The target is a DUF4326 domain-containing protein from an uncultured Flavobacterium species.

Target sequence: MAENFQQELDIIKENKSLYGHLVKNKYRDGNDGIYIGRGSKWGNQWTHLAHTTAPYVVNSREEAVVMHRRNLIKMIRNNEIKLSDLAELADKTLICFCSPDFCHGHTLSAAAHWAKLELQKQGR

Starting minibinder sequence: QSEEERRARYLRESIRILKRLKRRVEELKREGRDSERVQQLLYEFEDALEASDVEEAYEMMRKLMRELERQ

In silico complex, binder last:
Amino acid sequence: MAENFQQELDIIKENKSLYGHLVKNKYRDGNDGIYIGRGSKWGNQWTHLAHTTAPYVVNSREEAVVMHRRNLIKMIRNNEIKLSDLAELADKTLICFCSPDFCHGHTLSAAAHWAKLELQKQGR
Amino acid sequence: QSEEERRARYLRESIRILKRLKRRVEELKREGRDSERVQQLLYEFEDALEASDVEEAYEMMRKLMRELERQ
């Protein structure tokens, strides 16, 4: 059963509470970590700011983060992403520009933690 | 108040600059020049603008402009 927009947003905010210590701002916190910003394979393709290089424009920052999460879940379900690649982000410092606000980095960290546990259940 | 008007003006001017810098990066790509570094700096400028952090956006813009001058 699909979650509604507000439920999805609340989950992302909860993930910020759980994983926020792992998501750092390149400008303010330095560059010691895995870059997840625009241009990387982990970048968010949705933006609320028109005229950027991002391919999909939405009406709010909240929508952009929710759309990223929806797409990540779809990619996992469709085997469009290797779980081992996602798991490599688990417990690693992730570098973006949106911290300390909630963002796709918190979604990625939560999903990476899940992927690591999923692989462990499979004996991998 | 004028705070909100200043932020709106800042955003409009930032978008104008963004469009110009994107065009310059696209020109480098059409010329067959190595554009990877300027493309990465453009991405970071866009990310900083989305974060609405004036200092961050200005620093990324300055870095991008400096790199474009080296081309």

Every structure here is a computed model of binder and target together, and every binding outcome is a prediction, not a measurement.

We begin with L11I/L18K, in the binder's first helix, and this variant is expected to be a much weaker binder than the starting design. Originally, L11 only grazes the target's L49, while L18 rests against the target's T52. With both mutations, the binder can no longer be placed reliably. A charge where a leucine was packed may be the problem, but we cannot separate the two changes. The starting design remains the current lead.

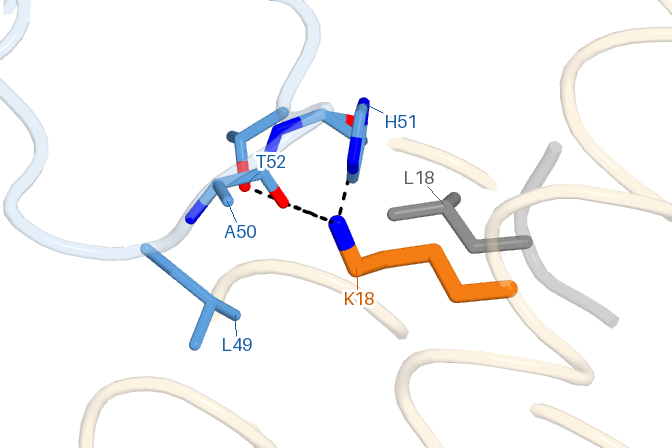
L18K, with the old side chain in gray, the new one in orange and target residues L49, A50, H51 and T52 in blue. Throughout, dashed lines are the polar contacts of just the one model drawn; the text counts only contacts that most of the models share.

Next is Q40W, in helix 2, which is predicted to destabilize the complex severely. The glutamine hydrogen bonds to the target's Y35, and with tryptophan there is no dependable pose to inspect. Plausibly, a large, rigid ring cannot fit where a slender polar side chain reaches its partner.

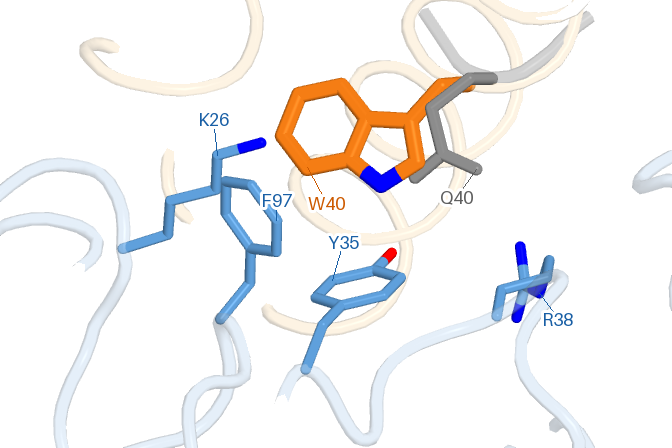
Q40W laid onto the earlier design's pose, near target residues K26, Y35, R38 and F97.

The pair K22E/E50W is expected to hurt. K22, in helix 1, hydrogen bonds to the target's backbone at H51 and T52, and glutamate bonds only to H51. E50, in helix 2, forms a salt bridge with the target's R38, hydrogen bonds to its T47 and lies against its L49. Tryptophan trades all that for packing against target H48. Other contacts come and go, but the loss of those polar interactions is a likely cost.

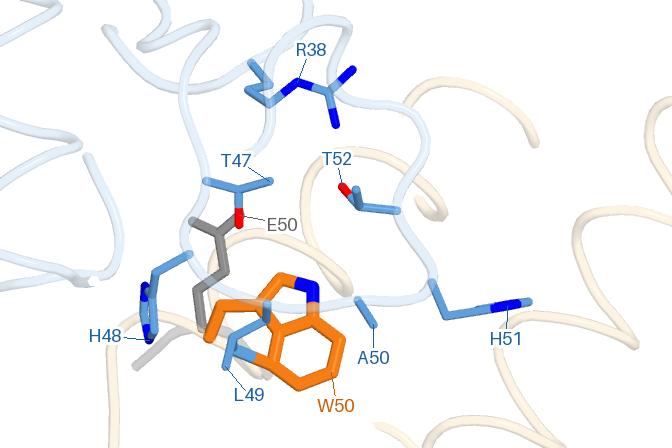
E50W beside target R38 and the loop from T47 to T52.

With L42M/E56F, we expect a weaker binder. L42, in helix 2, brushes the target's T53, and methionine finds no lasting partner. In helix 3, phenylalanine preserves the packing of E56 against the target's Y27 and F97 but gives up the hydrogen bond to its N25. The binder's D47 also loses its bond to the backbone of target R38, so the added bulk may be shifting the fit, although either mutation could be responsible.

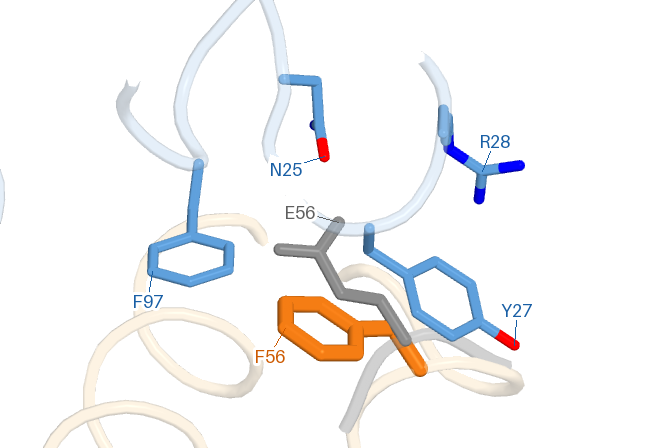
E56F among target residues N25, Y27, R28 and F97.

Now take E50K/E56D, which is predicted to destabilize the complex greatly. The model gives no trustworthy placement, so we reason from the old contacts. Lysine puts a positive charge where E50 paired with the target's positive R38, and aspartate shortens the side chain that reached the target's N25. Repulsion is the more obvious suspect, but this variant does not isolate it.

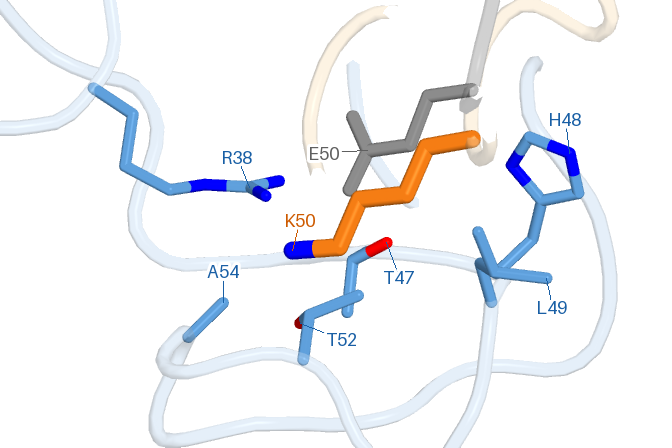
E50K laid onto the earlier design's pose, near target residues R38, T47, H48 and L49.

L18T, on its own, is expected to hurt. The leucine leans on the target's T52, whereas the shorter, more polar threonine makes no consistent contact. Its neighbors in helix 1 suffer too: I15 leaves target L49, K19 leaves target H51, and K22 loses its bond to the backbone of target T52. New polar contacts elsewhere apparently do not compensate, which suggests that L18 helps seat this helix against the target's loop.

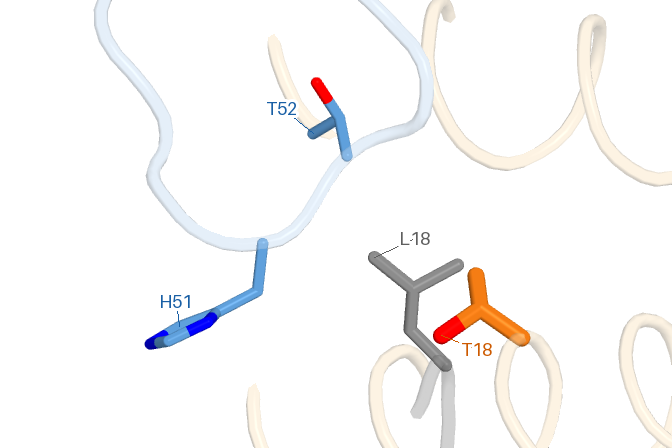
L18T next to target residues H51 and T52.

For L42F, predicted binding is essentially unchanged. The larger ring turns a glancing touch with the target's T53 into real packing. Meanwhile, the binder's L18 moves from target T52 to target L49, and K22 loses its hydrogen bonds to the target's backbone. The gains and losses seem to cancel, and we keep the starting design.

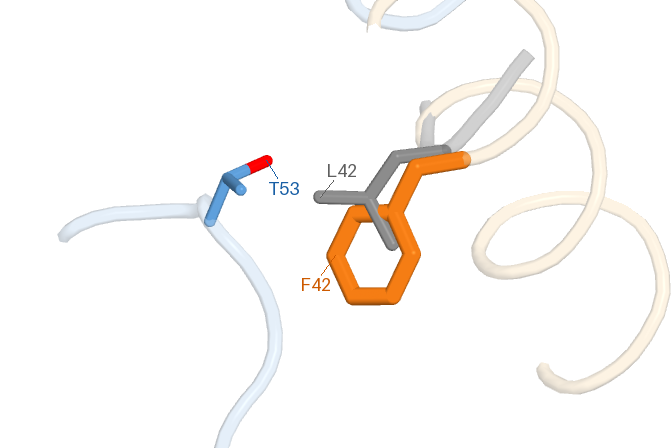
L42F beside target residue T53.

The variant L11W/E55L is expected to be a weaker binder. Both original residues sit at the fringe, L11 near the target's L49 and E55, in helix 3, near its Y27. Tryptophan does settle against target L49, but the new leucine has no stable partner, and the binder's E56 slips off target F97. Notice that a new hydrophobic contact need not improve the design as a whole.

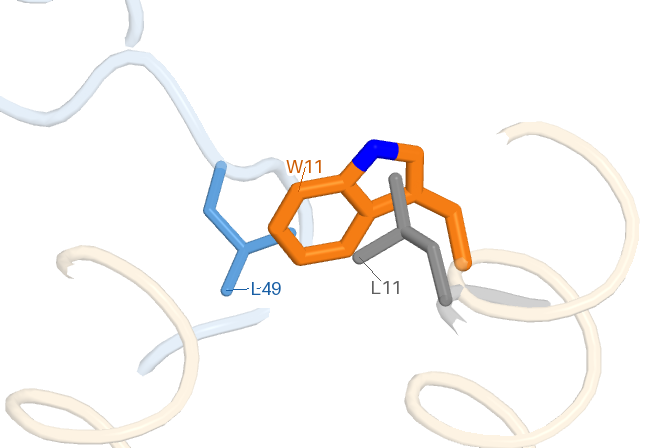
L11W beside target residue L49.

M60H, in helix 3, is predicted to destabilize the complex. Methionine lies against the target's F97, while histidine only skims that ring and target Y27. The binder's E56 loses its hold on F97 as well. A flexible, nonpolar side chain probably covers this aromatic patch better than a more polar ring can.

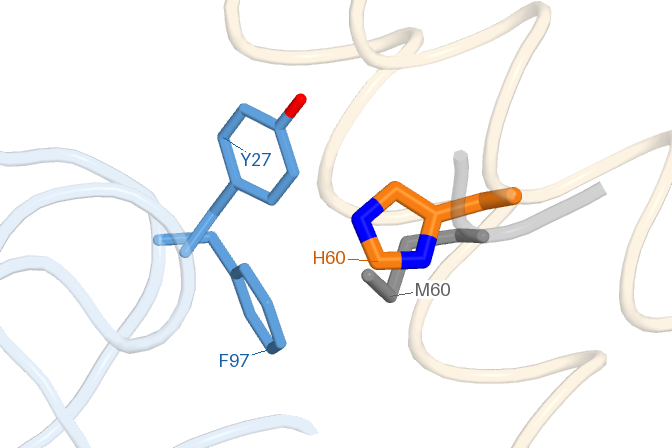
M60H with target residues Y27 and F97.

Combining K22I/E44M is expected to hurt a great deal. In the current lead, K22 bonds to the target's backbone, and E44, in helix 2, packs against the target's K26 and F97 and forms a salt bridge with that lysine. The variant has no convincing bound arrangement. Neither hydrophobic replacement can supply those polar interactions, which may explain the result, though we cannot apportion the damage.

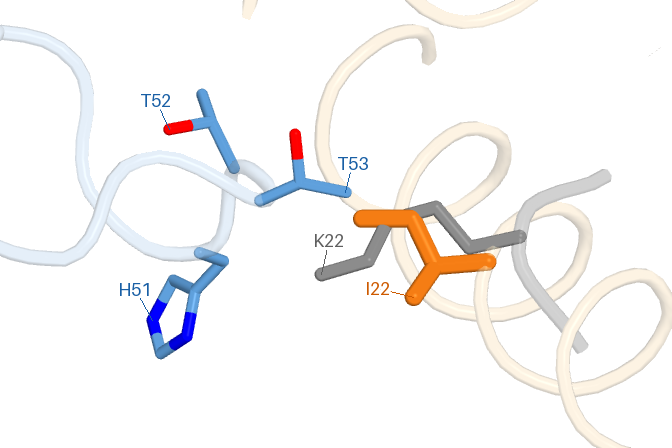
K22I near target residues H51, T52 and T53.

From E46H, in helix 2, we expect a weaker binder. The glutamate forms a salt bridge with the target's R38 and hydrogen bonds to both the side chain and backbone of its T53. Histidine still touches target R38 and T52 and finds a hydrogen bond to target T47, but the salt bridge and the bonds to T53 are gone. A carboxylate seems better suited to engaging the arginine and the loop at once.

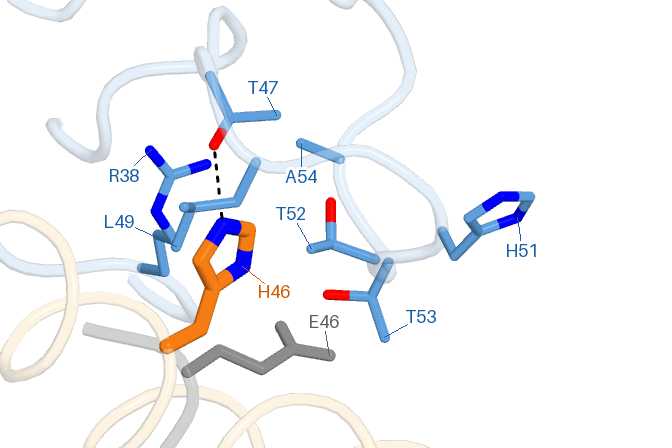
E46H among target residues including R38, T47, T52 and T53.

E44D is predicted to stabilize the complex. Aspartate is shorter by one methylene, yet it keeps the salt bridge with the target's K26 and the packing against K26 and F97, and it adds a hydrogen bond to target Y35. A helical turn away, the binder's Q40 now packs against that tyrosine and bonds to the backbone of target R38. The same charge on a shorter arm may let helix 2 sit more snugly. This variant becomes the current lead, and D44 is carried forward.

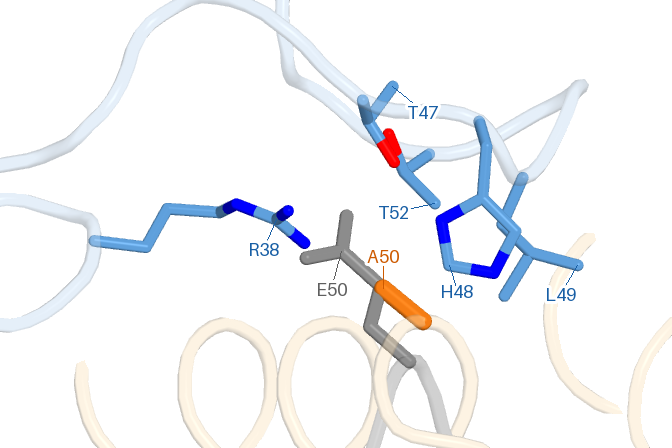
E50A laid onto the earlier design's pose, near target residues R38, T47, H48, L49 and T52.

To place one variant in sequence: I15H/E50A comes just before E44D, so it is made from the starting design, and it is expected to bind far more weakly than that design. I15, in helix 1, nestles against the target's L49 and H51, and histidine makes that surface more polar. Alanine removes the carboxylate with which E50 holds target R38 and T47. No reliable pose emerges, and either loss could contribute. Neither mutation is kept.

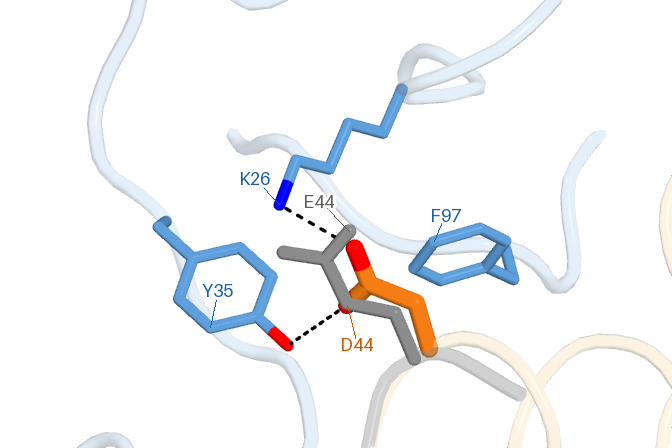
E44D with target residues K26, Y35 and F97.

On the E44D background, L11P/L42K is expected to hurt badly. Proline loses the faint contact of L11 with target L49, and lysine, like the leucine before it, only brushes target T53. More tellingly, the binder's I15, L18 and K19 all lose packing against the target's loop. Proline lacks the backbone hydrogen that a helix needs and may distort helix 1, though the new charge could also matter.

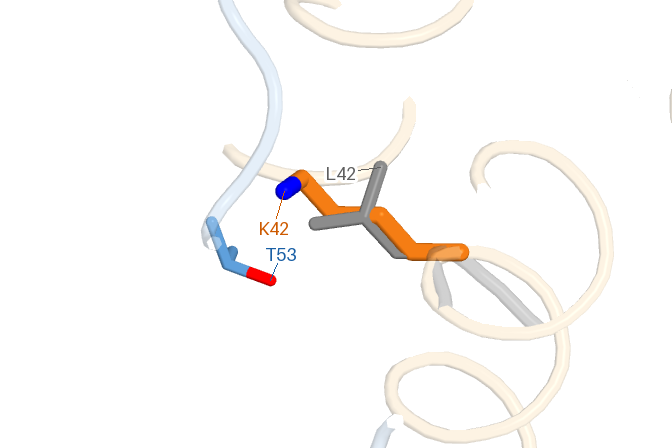
L42K beside target residue T53.

A48V/E59D is predicted to destabilize the complex. In helix 2, valine reaches the target's F97 more fully than alanine does. In helix 3, however, aspartate loses the contact that E59 made with target Y27. Helix 1 also gives up contacts with target L49 and T52. Either the extra bulk or the shorter reach could be at fault.

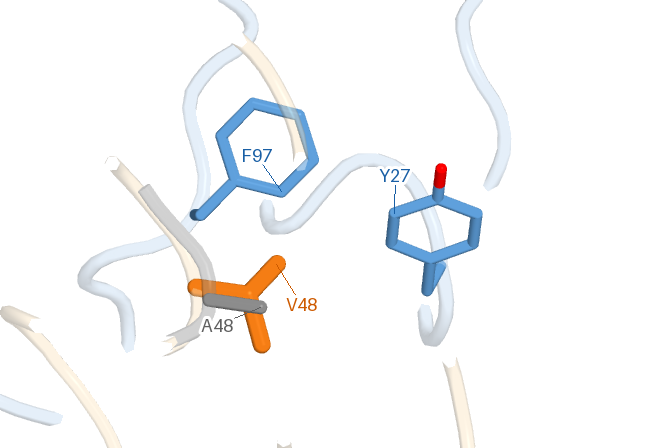
A48V near target residues Y27 and F97.

With L42S/A48V, we expect a much weaker binder. Valine again meets the target's F97, serine loses the light touch on target T53, and the binder's I15, L18 and K19 shed packing contacts. Both variants containing V48 loosen helix 1, so the valine may tilt the binder, but it is never tested alone. Replacing a leucine with serine may also unsettle the binder's own fold.

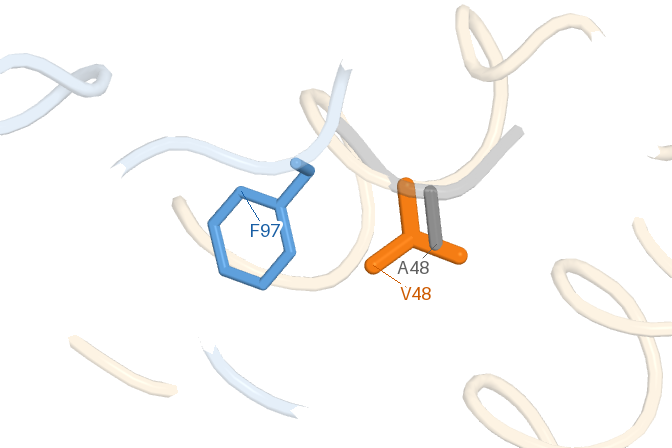
A48V beside target residue F97.

E50P is expected to hurt. In the current lead, E50 pairs with the target's R38, hydrogen bonds to its T47 and packs along its T47, H48 and L49. Proline retains only the contact with H48, and it may strain helix 2. Every variant that removes this glutamate fares worse, which points to the acid itself being valuable.

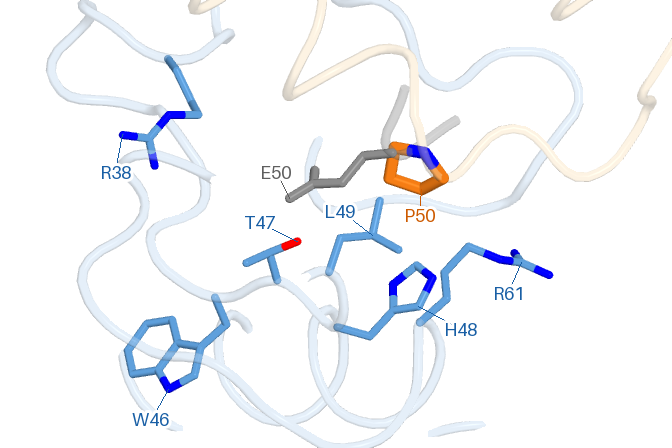
E50P among target residues R38, W46, T47, H48, L49 and R61.

E56A/K63R, both in helix 3, is expected to be a stronger binder. Alanine gives up the hydrogen bond to the target's N25 but still packs against its Y27 and F97. Position 63 has no persistent target contact as either lysine or arginine. These contacts do not explain the gain. Perhaps a small, helix-favoring residue suits the aromatic patch better than a charged one, but neither mutation can take the credit alone. Both are kept.

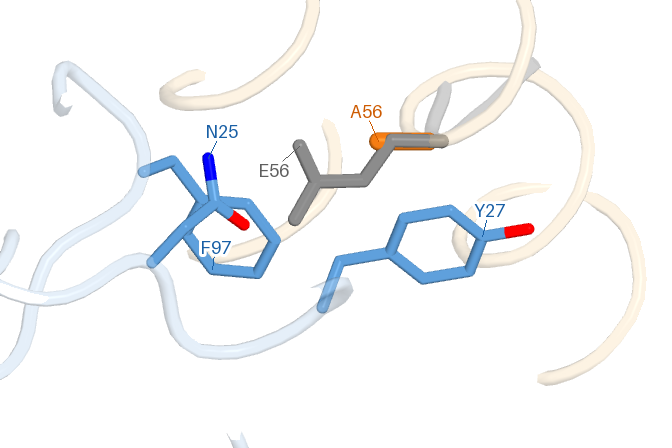
E56A with target residues N25, Y27 and F97.

The best design overall is therefore E44D/E56A/K63R, which is predicted to be a much stronger binder than the starting design.

Final sequence: QSEEERRARYLRESIRILKRLKRRVEELKREGRDSERVQQLLYDFEDALEASDVEAAYEMMRRLMRELERQ

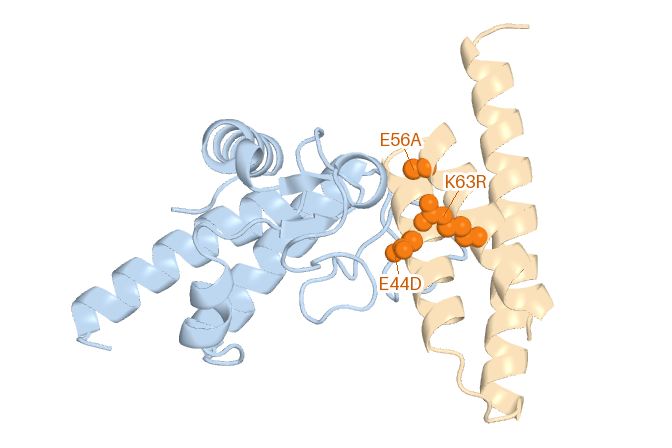
The whole final complex, with the target in pale blue, the binder in pale orange and the side chains that differ from the start as orange spheres.

So what does this target want? The predictions favor an acidic face on helix 2, with E46, D47 and E50 gathered around the target's R38, and a short aspartate at position 44 engaging its K26 and Y35. Beside them, they favor glutamine at position 40 for hydrogen bonding. On helix 1, they favor hydrophobic I15 and L18 against the target's H51 and T52, with K22 donating hydrogen bonds to that loop's backbone. On helix 3, the best model covers the target's Y27 and F97 with a small A56, a long E59 and a nonpolar M60, bearing in mind that A56 arrives together with R63.

The predictions argue against removing or reversing the acids that face target R38, putting tryptophan at binder position 40, placing polar residues at 18 or 60, and introducing proline into the helices. Position 42 tolerates phenylalanine, but no variant that adds hydrophobic bulk comes out ahead. What the models favor is a close fit that keeps the central salt bridges intact and helix 1 seated on the target's loop.